User: My target is a response regulatory domain-containing protein from unclassified Elusimicrobiota: MPKTILAVDDEESLLRLYERALSDRGYMITLANGTTRARALMGANSYDLLITDLMLGDGSGTELIELAAAGNGKTKCILITGSVKHCEMPLFAEKYGLKGFFEKPFSIEALQGLVKEILQEPA

My starting minibinder is: MEKERKVEFKGYKINIRISEDILEVEIKAEDGELIRARARKGEIFRLGPYPYGLGPAWPEFLERPEELIEFVKKWLEIYIERKKRRQ

The predicted pose of the binder on its target:
């Protein structure tokens, strides 16, 4: 079974980038443009990895991270955002148990490498 | 151009070195415990269990190294709390 990724960002061009970059690596990618759609998808499906922005037009990516943690607890999370002070990155990562934290703009190659590392880890 | 800063915080000696190409952090406890992290530009910076994609943080840390010191201080506070809980 290929690994499943839910990618959430209200910026459509970034969603297209995720789709291209991660589908080429053999992952099953589902895209959402906000918290409403993401919540519906998470309610109906289980994902191995959640990649989300913090600031979504209809809510916060932290809501999605908390939802993933409250569920089966197996969904791993990466936060990608331009909305957090650089020196606060460790606090966010600790508070939400993130497997990765990227500032925008980010290296797609670095993200692909980290995703591979995360999804090849045993449960 | 390389910048270096040394500070003491909560009984640890923090030394940072940053240039356009390299970021290094060294944290030394009074009891001899040593934590080191090093990344080349474009690499994920790994300090503790969480990888950080610094991106624009890198040039800002180079311009204002005190921001990197604050990053390390906040990381270190978390590290100290985790260490206390394991005792």
């Amino acid at each position: 079974m290929p690994k499943t990724i839910l990618a959430v960002d209200d910026e459509e061009s970034l969603l297209r980038l995720y789709e291209r970059a991660l589908s080429d690596r053999g992952y099953m990618i589902t895209l959402a443009n906000g918290t409403t759609r993401a919540r519906a998808l998470m309610g109906a499906n289980s994902y191995d990895l959640l990649i989300t922005d913090l600031m979504l037009g209809d809510g916060s990516g932290t809501e999605l991270i908390e939802l993933a943690a409250a569920g089966n607890g197996k969904t791993k999370c990466i936060l990608i955002t331009g909305s957090v002070k650089h020196c606060e990155m460790p606090l966010f990562a600790e508070k939400y148990g993130l497997k990765g934290f990227f500032e925008k703009p980010f290296s797609i190659e670095a993200l692909q490498g980290l995703v591979k590392e995360i999804l090849q880890e045993p449960a | 151009m390389e910048k270096e800063r040394k500070v003491e915080f909560k009984g640890y000696k923090i030394n940072i070195r940053i240039s356009e190409d390299i970021l290094e952090v060294e944290i030394k406890a009074e009891d001899g415990e040593l934590i080191r992290a090093r990344a080349r530009k474009g690499e994920i910076f790994r300090l503790g269990p969480y990888p950080y994609g610094l991106g624009p943080a890198w040039p800002e840390f180079l311009e204002r190294p005190e921001e990197l010191i604050e990053f390390v201080k906040k990381w270190l506070e978390i590290y100290i709390e985790r260490k206390k809980r394991r005792q």

Where do they meet?

Advisor: The structures and binding effects here are computed predictions, not experimental results. A binder loop pairs its backbone with target strand residues F101 and E103, while binder I44 covers target F102, A110 and L114. The binder's first helix meets target H86, and its second lies along C87, P90, L91 and E94. Among the residues discussed, those numbered 86 or higher are the target's, and the rest are the binder's.

User: What does Y50F/L54I/A57G do?

Advisor: In the loop, Y50 hydrogen-bonds to E94 and L54 touches M89; first-helix A57 meets H86 and E103. The predicted effect is roughly neutral, so the start remains the incumbent. F50 and I54 make no lasting contact, but new packing of P56 on F106 and F71 on H86 may compensate.

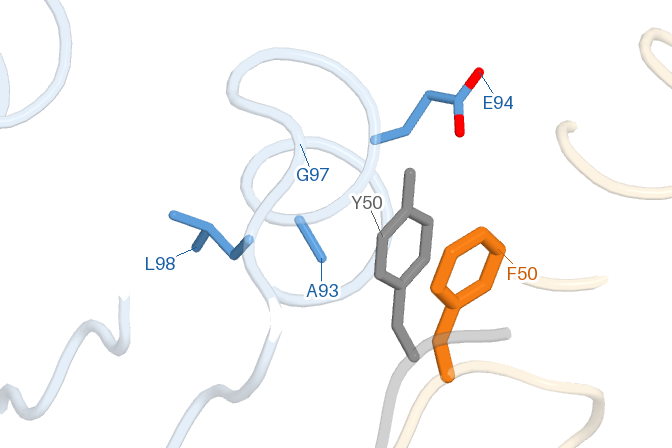
Y50F near A93, E94, G97 and L98, with the old side chain gray, the new one orange and target residues blue. In every panel, a dashed line is a polar contact in that particular model; the description keeps to bonds found in a majority of the models.

User: And Y50Q/P56N/F71M?

Advisor: Y50 lies against A93, E94, G97 and L98, first-helix P56 against E103 through P105, and second-helix F71 against C87, M89 and P90. The predicted effect is strongly positive, and this variant becomes the incumbent. Q50 only grazes the target, flexible M71 keeps the ring's partners, and N56 forms a backbone hydrogen bond with K104. Replacing proline supplies a backbone NH, which may help, though no substitution is isolated.

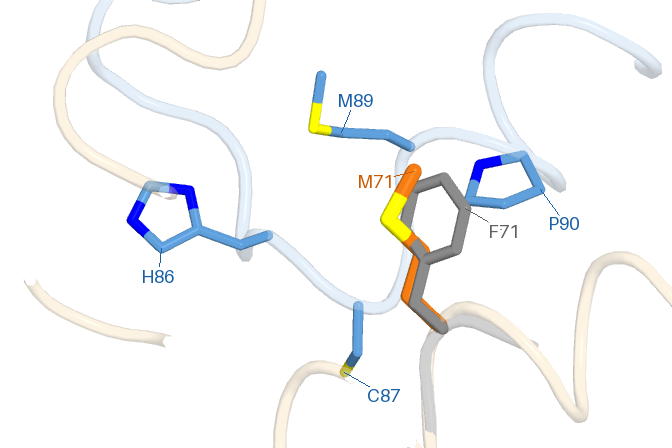
F71M beside target H86, C87, M89 and P90.

User: From there, what about I44T/G53V/N56Y?

Advisor: I44 covers the F102 patch, G53 pairs with F101 and E103, and N56 with K104. This variant has a strongly negative predicted effect. V53 keeps the pairing and reaches F102 and A110, but T44 disengages and Y56 loses the K104 bond. Those losses plausibly outweigh the added packing.

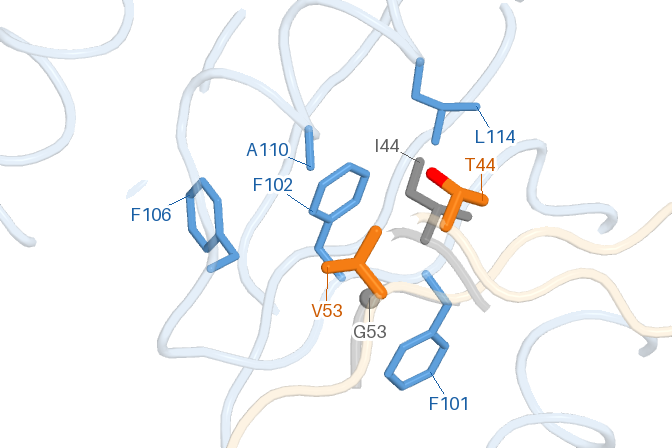
G53V and I44T with target F101, F102, F106, A110 and L114.

User: How does I44Q/R46V/K74S fare?

Advisor: Alongside I44's hydrophobic contacts, loop residue R46 forms a salt bridge with E117, and second-helix K74 another with E88. The predicted effect is sharply negative. The binder cannot be placed reliably, perhaps because both charge pairs vanish while a polar amide faces a greasy patch.

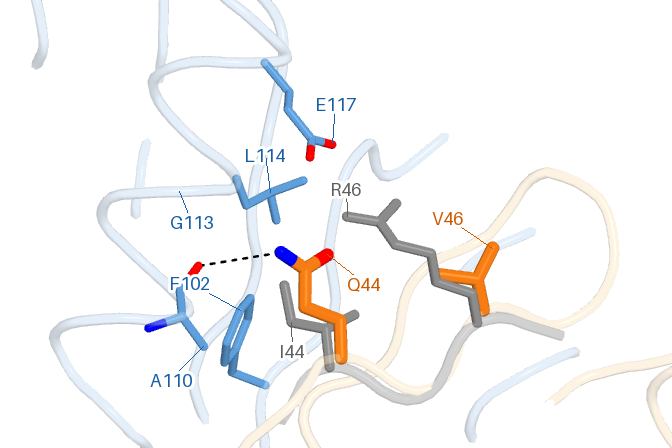
I44Q and R46V near target F102, A110, L114 and E117.

User: What about G55N/N56T/I78K?

Advisor: G55 skims E103 through P105, N56 bonds to K104, and second-helix I78 rests on P90, L91 and E94. The predicted effect is strongly negative, with no dependable binding geometry. Lysine may suit the nonpolar P90 and L91 poorly, or the loop may need glycine's flexibility at 55.

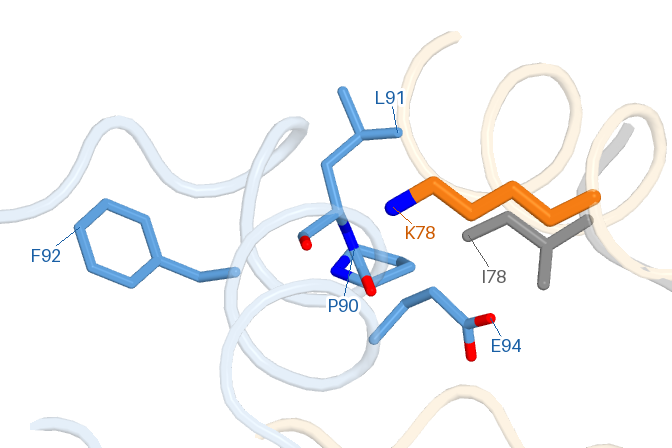
I78K laid onto the incumbent's pose, near target P90, L91, F92 and E94.

User: And G55Y/M71I/R82Y?

Advisor: G55 sits just before the first helix, near E103; in the second, M71 touches C87, M89 and P90, and R82 pairs with E94. A large negative effect is predicted. The placement is uncertain, so crowding at 55, branching at 71 and the lost charge are only possible causes.

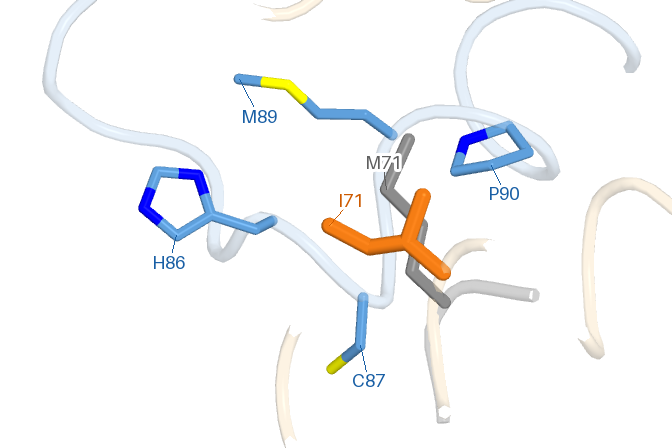
M71I among target H86, C87, M89 and P90.

User: What happens with L54Q/E70L/K74A?

Advisor: L54 contacts M89, second-helix E70 contacts C87, and K74 reaches E88 and L91. The predicted effect is heavily negative, and no trustworthy complex emerges. Alanine offers neither lysine's charge nor its long nonpolar stem, which could contribute.

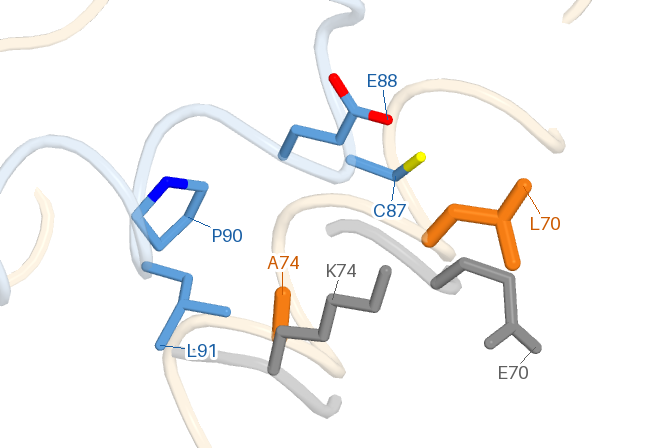
K74A and E70L beside target C87, E88, P90 and L91.

User: How about F61L/M71I/I78A?

Advisor: First-helix F61 leans on H86, while M71 and I78 flank P90. Here the predicted effect is strongly negative, leaving the binding mode unresolved. Smaller side chains at 61 and 78 may leave gaps, since hydrophobic packing depends on shape as well as greasiness.

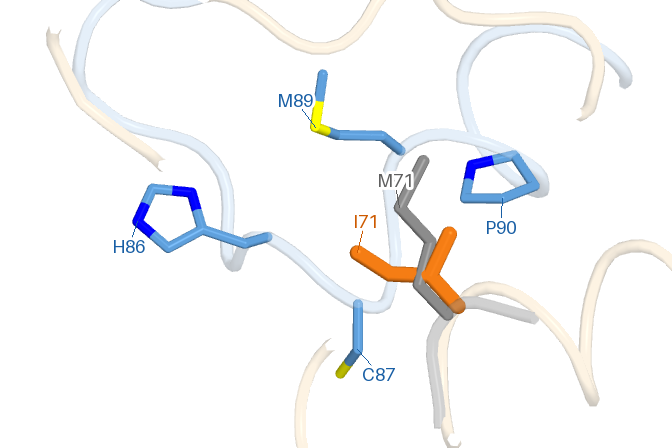
M71I laid onto the incumbent's pose, with target H86, C87, M89 and P90.

User: What does A57M/E60P/E67R do?

Advisor: A57 touches H86, E60 hydrogen-bonds to it, and second-helix E67 brushes C87. The predicted effect is negative by a wide margin. M57 reaches M89 and E103, and R67 engages H86, but P60 has no stable contact. Proline removes a hydrogen bond and may also distort the first helix.

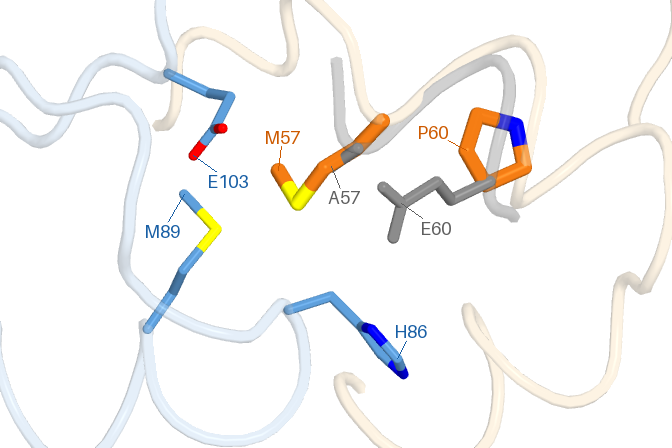
A57M and E60P around target H86, M89 and E103.

User: And Y52F/A57F/M71F?

Advisor: Loop residue Y52 lies against M89, P90 and F101, A57 against H86, and M71 against C87, M89 and P90. The predicted effect is negative. F52 trades F101 for A93, F57 adds M89 and E103, and F71 trades C87 for H86. The rings may compete for room around M89, though the contacts give no clear cause.

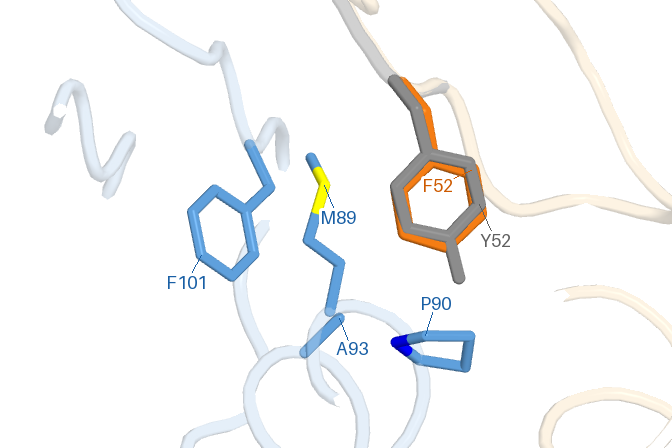
Y52F with target M89, P90, A93 and F101.

User: What about P51F/E67Y/R82E?

Advisor: P51 pairs its backbone with F101 and touches K99 and L114; E67 grazes C87, and R82 bridges to E94. The predicted effect is severely negative, without a credible docking arrangement. Losing proline could loosen the loop, and E82 could repel E94.

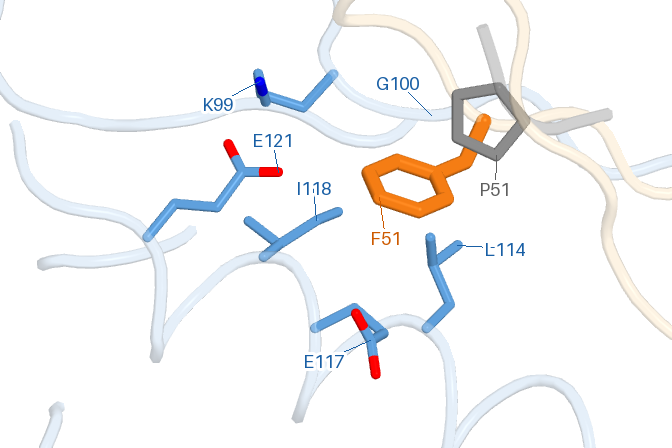
P51F near target K99, G100, L114, E117 and I118.

User: How does I44A/G55T/A57N compare?

Advisor: I44 covers F102, A110 and L114, G55 skims the E103 region, and A57 meets H86. The predicted effect is large and negative. T55 reaches F106 and S107, and N57 hydrogen-bonds to H86 and E103. However, A44 scarcely reaches its patch and G53 loses its backbone bond to E103, suggesting that the new contacts are poor replacements.

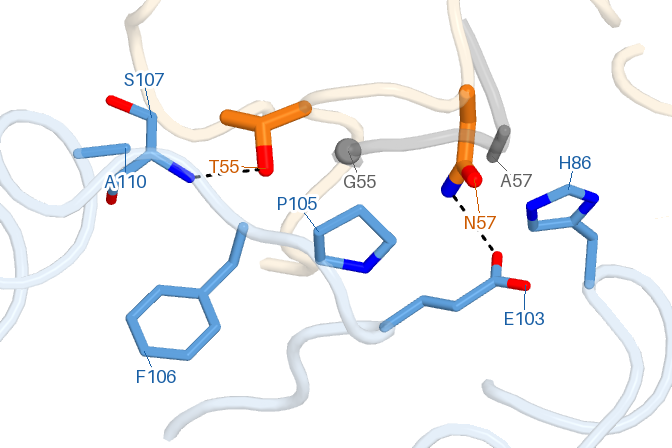
G55T and A57N near target H86, E103, F106 and S107, with the old binder laid onto the new pose.

User: And R46I/L54N/A57N?

Advisor: R46 pairs with E117, L54 touches M89, and A57 touches H86. A strongly negative effect is predicted, with the binder's position in doubt. The lost salt bridge may matter, as may the cost of stripping water from the new amides.

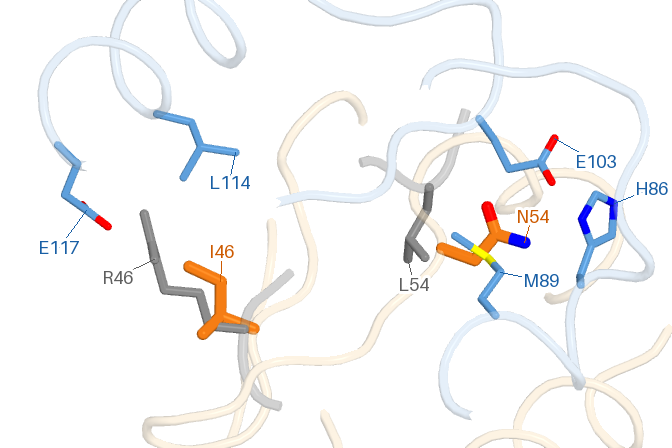
L54N and R46I laid onto the incumbent's pose, near target M89, E103, L114 and E117.

User: What comes of I44V/N56E/E67R?

Advisor: I44 spans F102, A110 and L114, N56 bonds to K104, and E67 brushes C87. The predicted effect is strongly negative. E56 keeps the backbone bond and R67 remains marginal, but V44 retains only F102. Reduced hydrophobic coverage is one candidate cause; another is the new acid near E103.

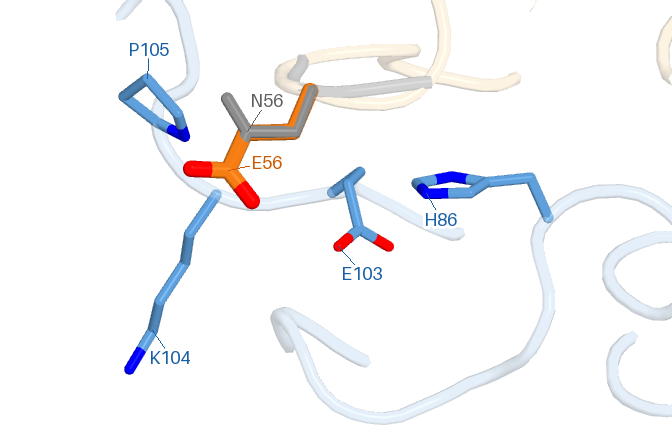
N56E beside target H86, E103, K104 and P105.

User: What about R46H/Y52F/G53L?

Advisor: R46 bridges to E117, Y52 contacts M89, P90 and F101, and G53 pairs with the strand. The predicted effect is steeply negative, and the modelled complex is unreliable. Leucine may be too bulky at 53, while histidine, shorter and mostly neutral, is a weak substitute for arginine.

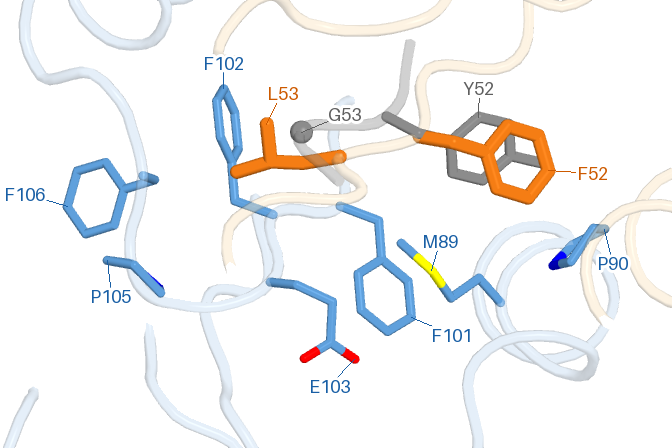
G53L and Y52F laid onto the incumbent's pose, near target M89, P90, F101, F102 and E103.

User: And G42T/L54N/M71W?

Advisor: Loop residue G42 lightly meets S107 and A110, L54 touches M89, and M71 sits against C87, M89 and P90. This brings a large negative predicted effect and no convincing placement. Tryptophan may overfill the space at 71, but the other substitutions could share the blame.

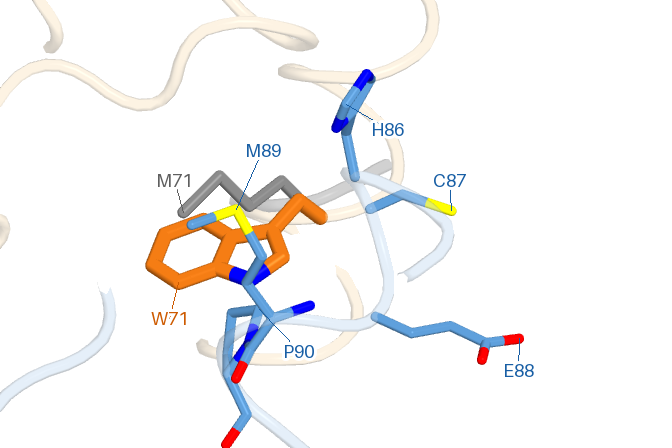
M71W laid onto the incumbent's pose, beside target H86 through P90.

User: How does G53S/L54P/I69V fare?

Advisor: G53 pairs with F101 and E103, L54 touches M89, and second-helix I69 has no consistent target partner. The predicted effect is strongly positive, making this the new incumbent. S53 keeps the pairing and adds F102, P54 only brushes E103, and V69 stays out of contact. Q50 now hydrogen-bonds to E94, and Y52 leaves M89 and P90 and bonds to E103. Proline may brace the loop while serine fits snugly against the strand, though their contributions cannot be separated.

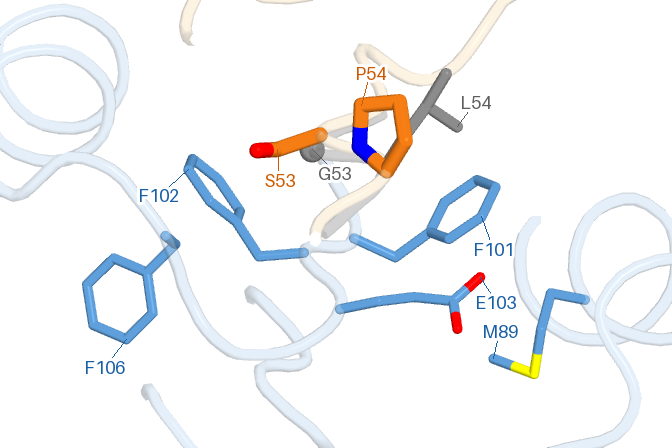
G53S and L54P with target M89, F101, F102, E103 and F106.

User: On that design, what does E70T/I78F/R82Q do?

Advisor: E70 grazes C87, I78 rests on P90, L91 and E94, and R82 bridges to E94. The predicted effect is strongly negative. T70 meets C87 and F78 keeps the same neighbours, but Q82 hardly reaches E94, and Q50 loses its bond there too. Weaker polar support for E94 is a likely explanation.

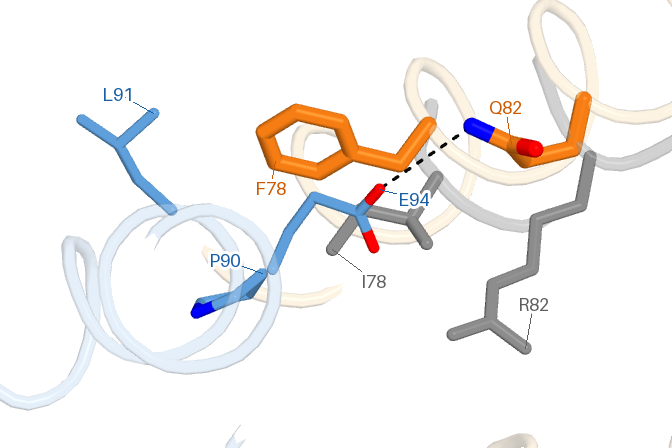
I78F and R82Q against target P90, L91 and E94.

User: Which design is best overall?

Advisor: The incumbent carrying Y50Q/G53S/L54P/P56N/I69V/F71M, whose interface is confidently modelled. Relative to the start, the predicted effect is strongly positive. Its sequence is: MEKERKVEFKGYKINIRISEDILEVEIKAEDGELIRARARKGEIFRLGPQPYSPGNAWPEFLERPEELVEMVKKWLEIYIERKKRRQ

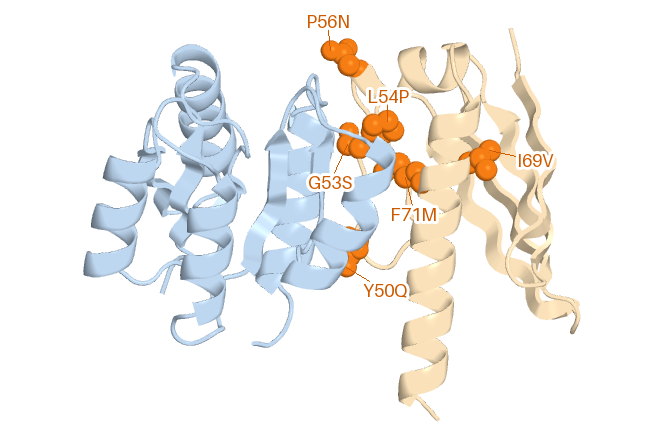
The final complex, with the target pale blue, the binder pale orange and side chains that differ from the start as orange spheres.

User: So what does this target want from a binder?

Advisor: The predictions favor a segment that pairs with the target's backbone: binder P51 with F101, S53 with F101 and E103, and N56 with K104. The preferred version has a small residue at 53, proline at 54 and glycine at 55.

They also favor well-fitted hydrophobic side chains on either side: isoleucine at 44 over F102 and A110, and M71, W75 and I78 around P90. Binder A57, E60 and F61 surround H86, with E60 supplying a hydrogen bond. The target's acids call for complementary partners: R46 for E117, Y52 for E103, and Q50, R82 and R85 for E94.

The predictions disfavor variants that shrink I44 or make it polar, put valine or leucine at 53, enlarge G55, place proline at 60, or remove the positive charges at 46, 74 or 82. Because the substitutions come in groups, each of these preferences is an inference from combinations.